Reading a nanobody interface, one round of mutations at a time

The target was a glycosyltransferase family A protein from Ligilactobacillus salivarius, possibly just one domain of it. The site spanned strands, helices and loops, and carried both acidic and basic side chains.

Target sequence: MEGKISVIVLAHGDEKELIRCVDRILNQNYKDYELVVVSTYRNLELEEKANNNDLMTLYVRDVDKLEELRAYALNKADGDRVLFVEPNDFLIDE

Starting nanobody (VHH), 114 residues: QVQLVESGGGLVQAEGSLRLSCLVSGDIFPRSAMGWYRQAPGKQREFVARIWGDGSIRYADSVRGRFTISKDNSKKTLYLQMGSLQPEDTAVYYCRLTKGGEYWGQGTQVTVSS

Backbone model:
Amino acid sequence: MEGKISVIVLAHGDEKELIRCVDRILNQNYKDYELVVVSTYRNLELEEKANNNDLMTLYVRDVDKLEELRAYALNKADGDRVLFVEPNDFLIDE
Amino acid sequence: QVQLVESGGGLVQAEGSLRLSCLVSGDIFPRSAMGWYRQAPGKQREFVARIWGDGSIRYADSVRGRFTISKDNSKKTLYLQMGSLQPEDTAVYYCRLTKGGEYWGQGTQVTVSS
């Protein structure tokens, strides 16, 4: 196995865009990844998604700076490679 | 809720061996990563070994060839077999698992004397 990919989503914007981004990632046909979501706020829908999907782990980190959020997410990622996805971005393939 | 309890730590001479166990209460997702981390005094917690639900394994470079991670799903137990131990392996060893969020055990002390 070449390695695992950590898809990282940093939640610092619109809730609806974040949820849509998470759903599209979780619906990908390629399943050999983990999804790491780091949010600056608690979100019950995200918590439910993480609890019901073994690919997703949710962290809540109340910080002001994006650089700190990125560093936190990198420290938590378990994969061999990382891919940051903005809430408005999507992976090319499903 | 998921709880993790580590055991098996202790004092051992250099070149010795120890086997750590991590008992997991609750459900384990098939694709969830489980792993071992360690923290020496005055240092940041560092990755040691990881096993995914599909059996894929990764080791930190510093332990490759000396440590073996495994799990027994029927006993809900994660293991770390540590061989050829050196003083720099002295640390508190933590079990980690993700299920919705991140879970850590309380840690077990491993001390390697010369």
């Amino acid at each position: 196995m070449e390695g695992k990919i950590s898809v990282i989503v940093l939640a610092h914007g619109d809730e609806k865009e974040l949820i849509r981004c998470v759903d599209r990632i979780l619906n990908q046909n390629y399943k050999d990844y983990e999804l790491v979501v780091v949010s600056t706020y608690r979100n019950l829908e995200l918590e439910e998604k993480a609890n019901n999907n073994d690919l997703m782990t949710l962290y809540v980190r109340d910080v002001d700076k994006l650089e700190e959020l990125r560093a936190y997410a990198l420290n938590k990622a378990d994969g061999d490679r990382v891919l940051f996805v903005e809430p408005n971005d999507f992976l090319i393939d499903e | 809720q998921v709880q993790l309890v580590e055991s098996g730590g202790g004092l051992v001479q250099a070149e010795g061996s120890l086997r750590l166990s991590c008992l997991v209460s609750g459900d384990i997702f098939p694709r969830s990563a489980m792993g071992w981390y360690r923290q020496a005094p005055g240092k940041q917690r560092e990755f040691v070994a990881r096993i995914w639900g599909d059996g894929s394994i990764r080791y930190a470079d510093s332990v490759r060839g000396r440590f073996t991670i495994s799990k027994d799903n029927s006993k809900k137990t994660l293991y770390l077999q540590m061989g050829s131990l050196q003083p720099e392996d002295t640390a508190v060893y933590y079990c980690r698992l993700t299920k919705g969020g991140e879970y850590w055990g309380q840690g077990t002390q491993v001390t390697v004397s010369s």

All structures and binding outcomes here were computer predictions, drawn from how a model rated the interface, and none was measured. Residues are numbered sequentially along each chain, without antibody conventions. Mutations always refer to the nanobody, and each round was compared with the baseline, the best design up to that point.

Round 1 made D54A in CDR2. The original aspartate formed a salt bridge with target K4, while lying close to the like charge of target D32. Computed binding went down, and the variant had no reliable placement on the target. The attraction to the lysine was probably worth more than any relief from repulsion.

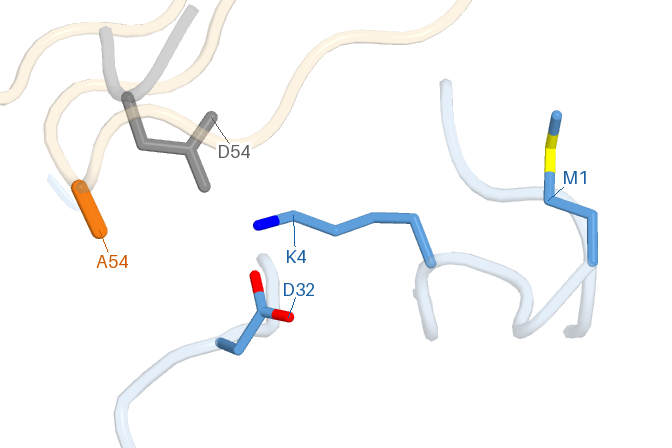
D54A beside target M1, K4 and D32, with the old side chain in gray, the new one in orange and target residues in blue. Dashes in these pictures mark polar contacts in a single prediction; the text follows the consensus of the predictions, so the two can differ.

Round 2 combined A33P+D54Y+R58I+G100S. In the nanobody, A33 grazed target D78, D54 paired with target K4, R58 bonded to target D80 and the backbone of E2, and G100 made a backbone hydrogen bond with target L58. The set was predicted to be very harmful, leaving no trustworthy pose. Removing salt bridges may have contributed, but no single mutation could be blamed.

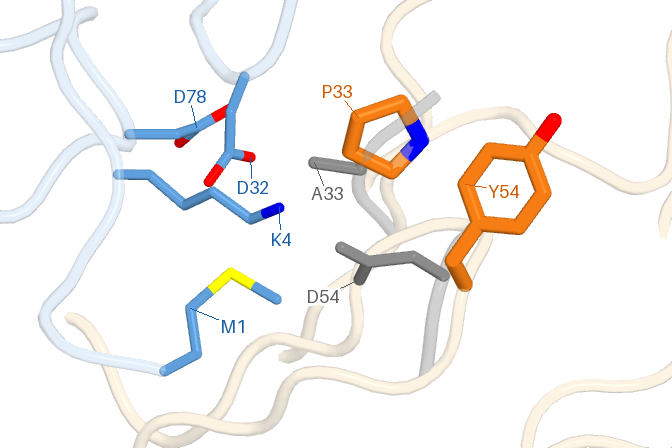
D54Y and A33P overlaid on the baseline pose, near target K4, D32 and D78.

Round 3 tried A33Q+R50Y+D54V+R96I. Besides the light contact of A33 and the salt bridge of D54, this altered two nanobody arginines that paired with target D78. R50 also hydrogen-bonded to that residue's backbone, and R96 to target Y59. Computed binding fell sharply and the model could not place the variant with confidence. The replacements were all neutral, so lost charge pairing was a plausible cause.

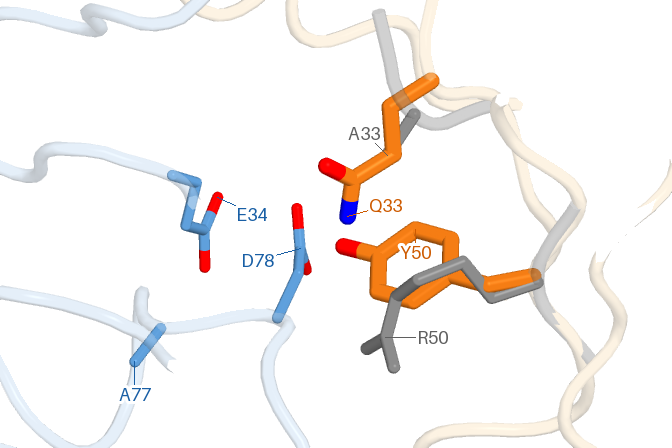
A33Q and R50Y overlaid on the baseline pose, near target E34, A77 and D78.

Round 4 tested R50F alone, changing the CDR2 arginine that lay against target D78 and engaged both its side chain and backbone. This was predicted to be severely harmful, and no dependable pose emerged. Phenylalanine offers bulk but neither charge nor a side-chain hydrogen-bond donor, which likely made it a poor partner for aspartate.

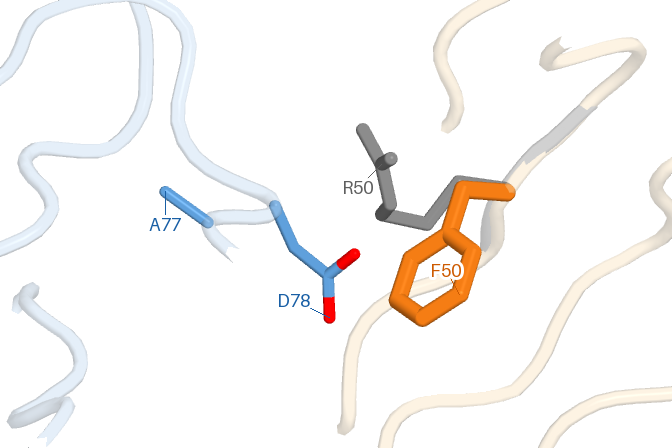
R50F overlaid on the baseline pose, beside target A77 and D78.

Round 5 introduced G101F in CDR3, where the glycine only brushed target T57 and L58. Computed binding went up by a large margin, and this design became the baseline. The new ring rested against target E47, A50, N51 and L58, while nanobody G100 gained a backbone hydrogen bond with target M56. The ring probably filled unused space between helix and strand, steadying the neighboring backbone.

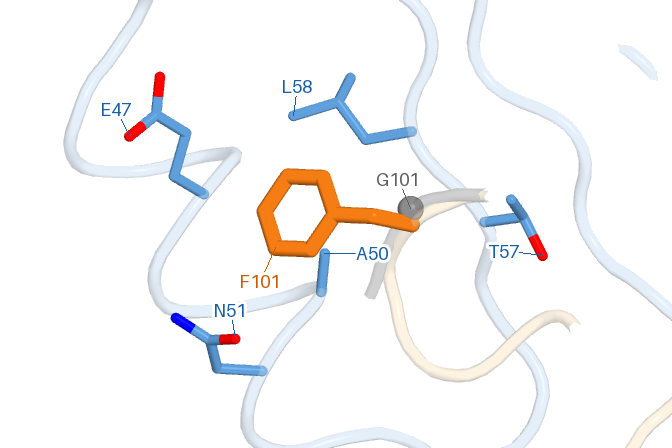
G101F among target E47, A50, N51, T57 and L58.

Round 6 made S32V in CDR1, whose serine had only marginal contact with target D54. The mutation was predicted to be harmless but brought no real gain, so it was not kept. Valine found no lasting partner. Elsewhere, nanobody R58 gained packing against target D80 and A33 lost its packing against target D78. Position 32 seemed peripheral to the interface.

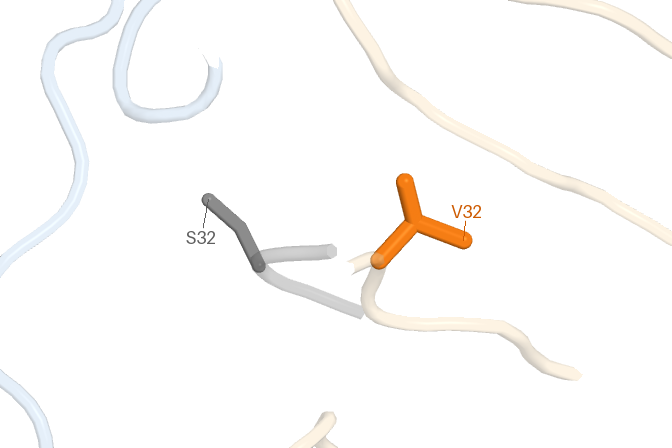
S32V with the earlier nanobody overlaid on the new pose, and no target residue near enough to draw.

Round 7 brought S56Y+G100Y+F101Y+E102F. Nanobody S56 skimmed target K4, G100 bonded to the target backbone at M56 and L58, F101 lay between helix and strand, and E102 touched target Y59 and paired with K76. Computed binding dropped steeply, with no credible pose. Three consecutive aromatics may have crowded CDR3, and the charge facing target K76 was gone, though these effects could not be separated.

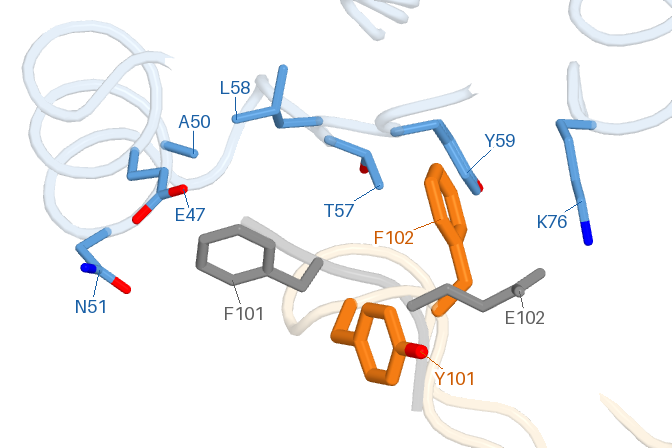
F101Y and E102F overlaid on the baseline pose, near target E47, A50, L58, Y59 and K76.

In round 8, T98G replaced a CDR3 threonine that sat against target T57. The prediction was that this was very harmful, and the nanobody's placement became uncertain. Glycine removes the packing surface and loosens the backbone, so the threonine may have supported the loop's shape as well as touching the target.

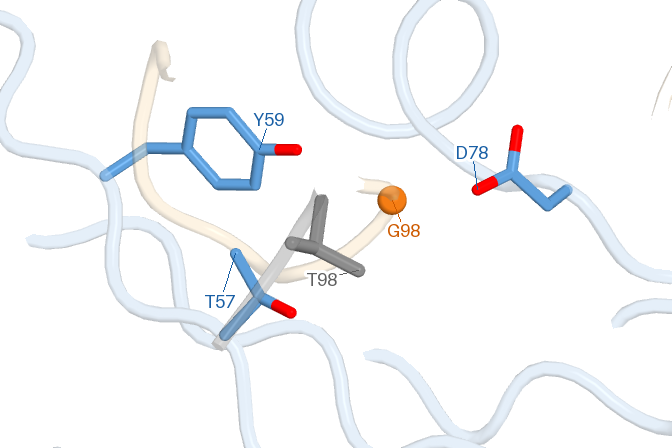
T98G overlaid on the baseline pose, near target T57, Y59 and D78.

Round 9 tested D54Y by itself, at the aspartate paired with target K4. Down went computed binding, by a wide margin, and no pose could be trusted. A large ring apparently could not stand in for the negative charge any more than alanine had.

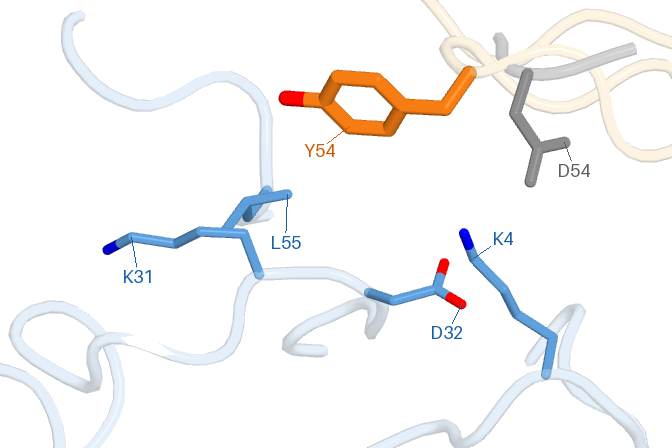
D54Y near target K4, K31, D32 and L55.

Round 10 made G100N, at the glycine whose backbone hydrogen-bonded to target M56 and L58. It was predicted to be strongly harmful and gave no settled pose. Such close backbone pairing may leave little room for a side chain, or require a conformation that glycine adopts most easily.

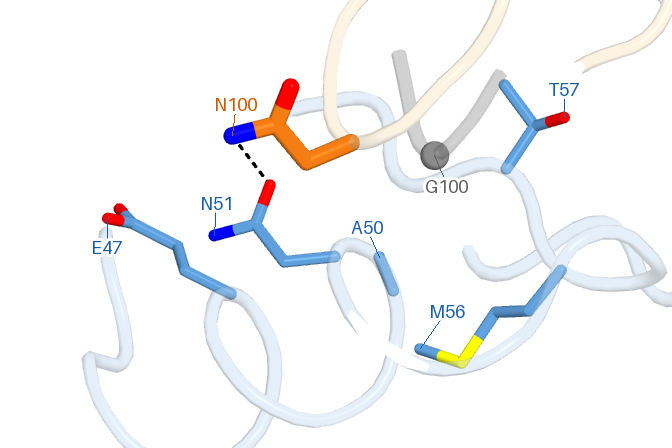
G100N near target E47, A50, N51, M56 and T57.

Round 11 returned to the partner of target K4 with D54T. Computed binding went far down. The threonine just grazed target D32, and the salt bridge was gone. Since small, aromatic and now polar replacements had all fared worse, charge was the likeliest requirement.

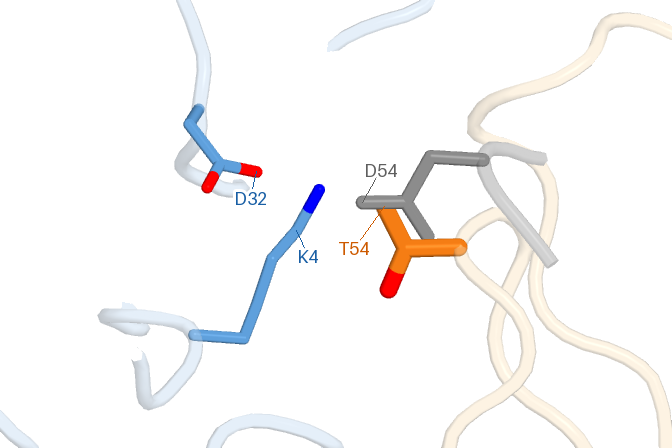
D54T beside target K4 and D32.

Round 12 combined M34Q+I57T+T98P+F101I. Nanobody M34 and I57 had no persistent target contacts, whereas T98 rested on target T57 and F101 on target E47, A50, N51 and L58. Together the mutations were predicted to be highly harmful, without a reliable pose. Proline might have distorted CDR3 and isoleucine covered less surface, but changes within the nanobody's own fold could also have mattered.

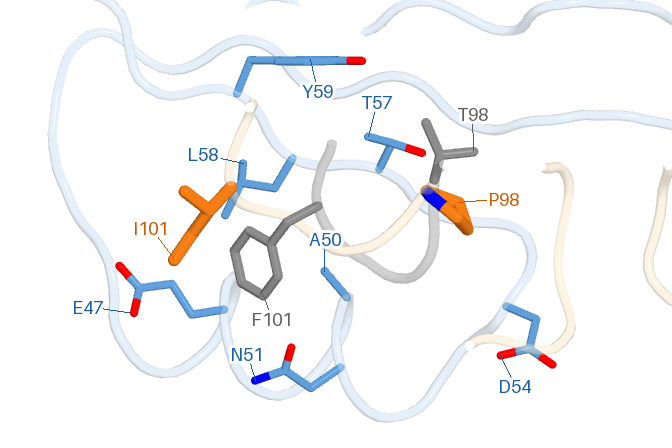
F101I and T98P near target E47, A50, N51, T57, L58 and Y59.

Round 13 tried P30L+R50I+R58N+R96P. Nanobody P30 lightly touched target D54, R50 and R96 paired with target D78, and R58 paired with target D80. A large fall in computed binding followed, and the pose was unresolved. Losing the arginines at target D78 was a likely contributor, given round 4.

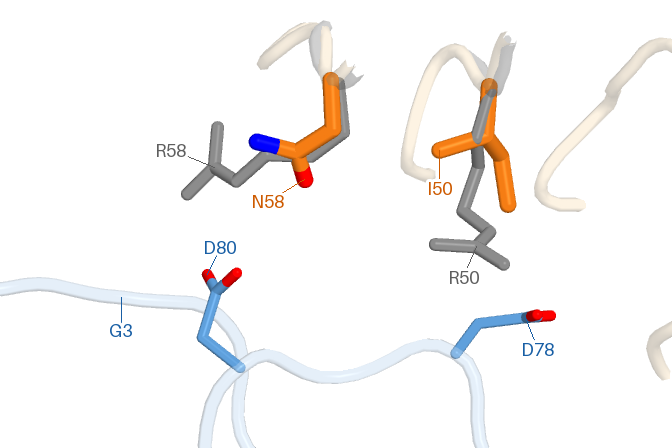
R50I and R58N overlaid on the baseline pose, near target G3, D78 and D80.

Round 14 made R50Y+T98P+F101E+E102M, at residues that respectively engaged target D78, T57, the patch around A50 and L58, and Y59 with K76. Computed binding declined heavily, again with no convincing placement. The set removed charge pairs and would have put a carboxylate near target E47, so several causes were possible.

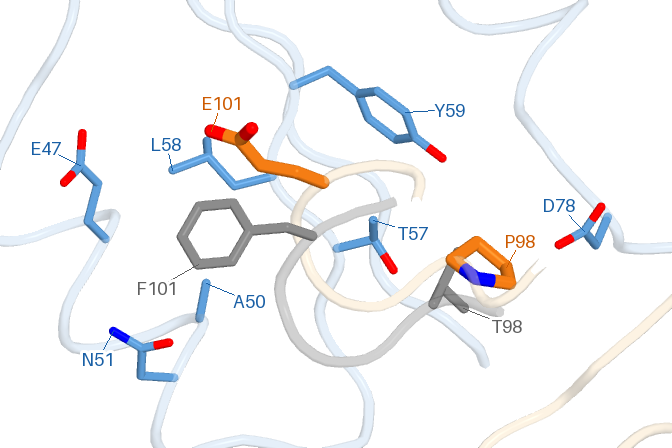
F101E and T98P overlaid on the baseline pose, near target E47, A50, T57, L58 and D78.

Round 15 introduced R31N+A33S+G53I+R58N. In the baseline, R31 brushed target D54, A33 lay against target D78, G53 had no stable contact, and R58 formed a salt bridge with target D80. The combination was predicted to be helpful, and it became the baseline. Nanobody N31 and I53 both packed against target D54, while S33 and N58 made no lasting contacts. A closer fit to that target loop may explain the gain, though no mutation could be credited alone. The salt bridge to target D80 was evidently dispensable in this setting.

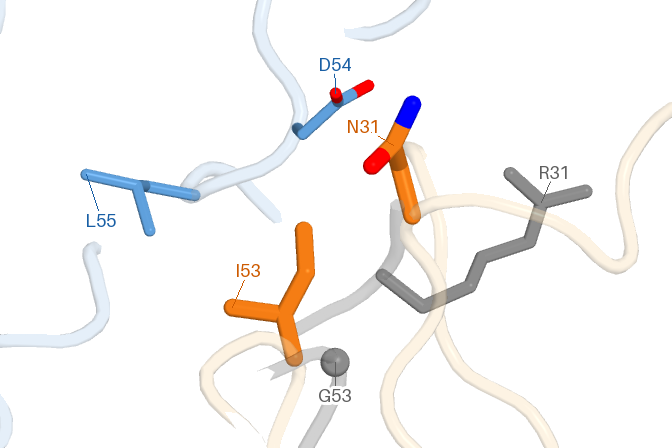
R31N and G53I beside target D54 and L55, with the earlier nanobody overlaid on the new pose.

Round 16 tested N31H+W52Y+S56F+G100N. Nanobody N31 rested on target D54, W52 spread across target K4, E34, D78 and G79, S56 grazed target K4, and G100 bonded to the backbone of target M56 and L58. The set was predicted to be very harmful and yielded no dependable pose. G100N had already lowered computed binding alone and may have been enough, leaving the other mutations' effects unknown.

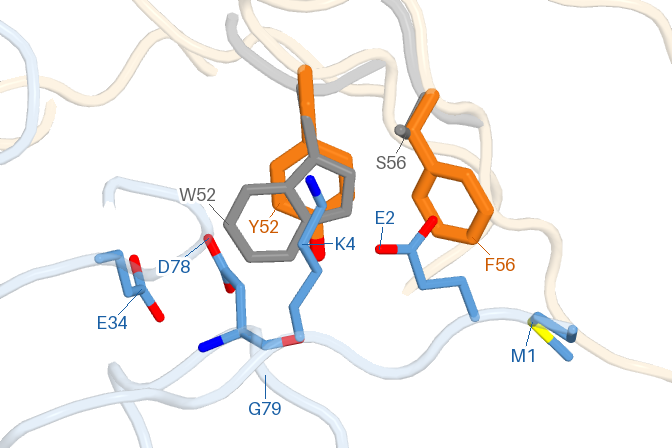
W52Y and S56F overlaid on the baseline pose, near target K4, E34, D78 and G79.

The best design overall came from round 15 and carried R31N+A33S+G53I+R58N+G101F. Its computed binding was far above the start's, although confidence in the modelled interface was only moderate.

Final sequence: QVQLVESGGGLVQAEGSLRLSCLVSGDIFPNSSMGWYRQAPGKQREFVARIWIDGSINYADSVRGRFTISKDNSKKTLYLQMGSLQPEDTAVYYCRLTKGFEYWGQGTQVTVSS

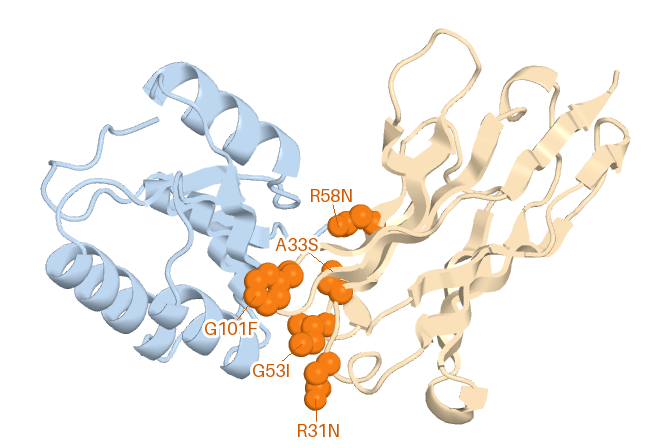
The final complex, with the target in pale blue, the nanobody in pale orange and side chains that differ from the start as orange spheres.

For this target, the predictions favored matched charges alongside a closely fitted CDR3. Single mutations supported arginine at nanobody position 50 for target D78, aspartate at 54 for target K4, threonine at 98 against target T57, and glycine at 100 for backbone pairing with target M56 and L58. They also supported phenylalanine at 101, which in the final design covered target E47, A50 and L58.

Other nanobody contacts were never tested alone: the broad ring of W52, R96 at target D78 and Y59, E102 at target K76, and N31 and I53 at target D54. Positions 32, 33 and 58 appeared more tolerant. The predictions argued against neutralizing nanobody R50 or D54, stripping the side chain from position 98, or adding one at position 100.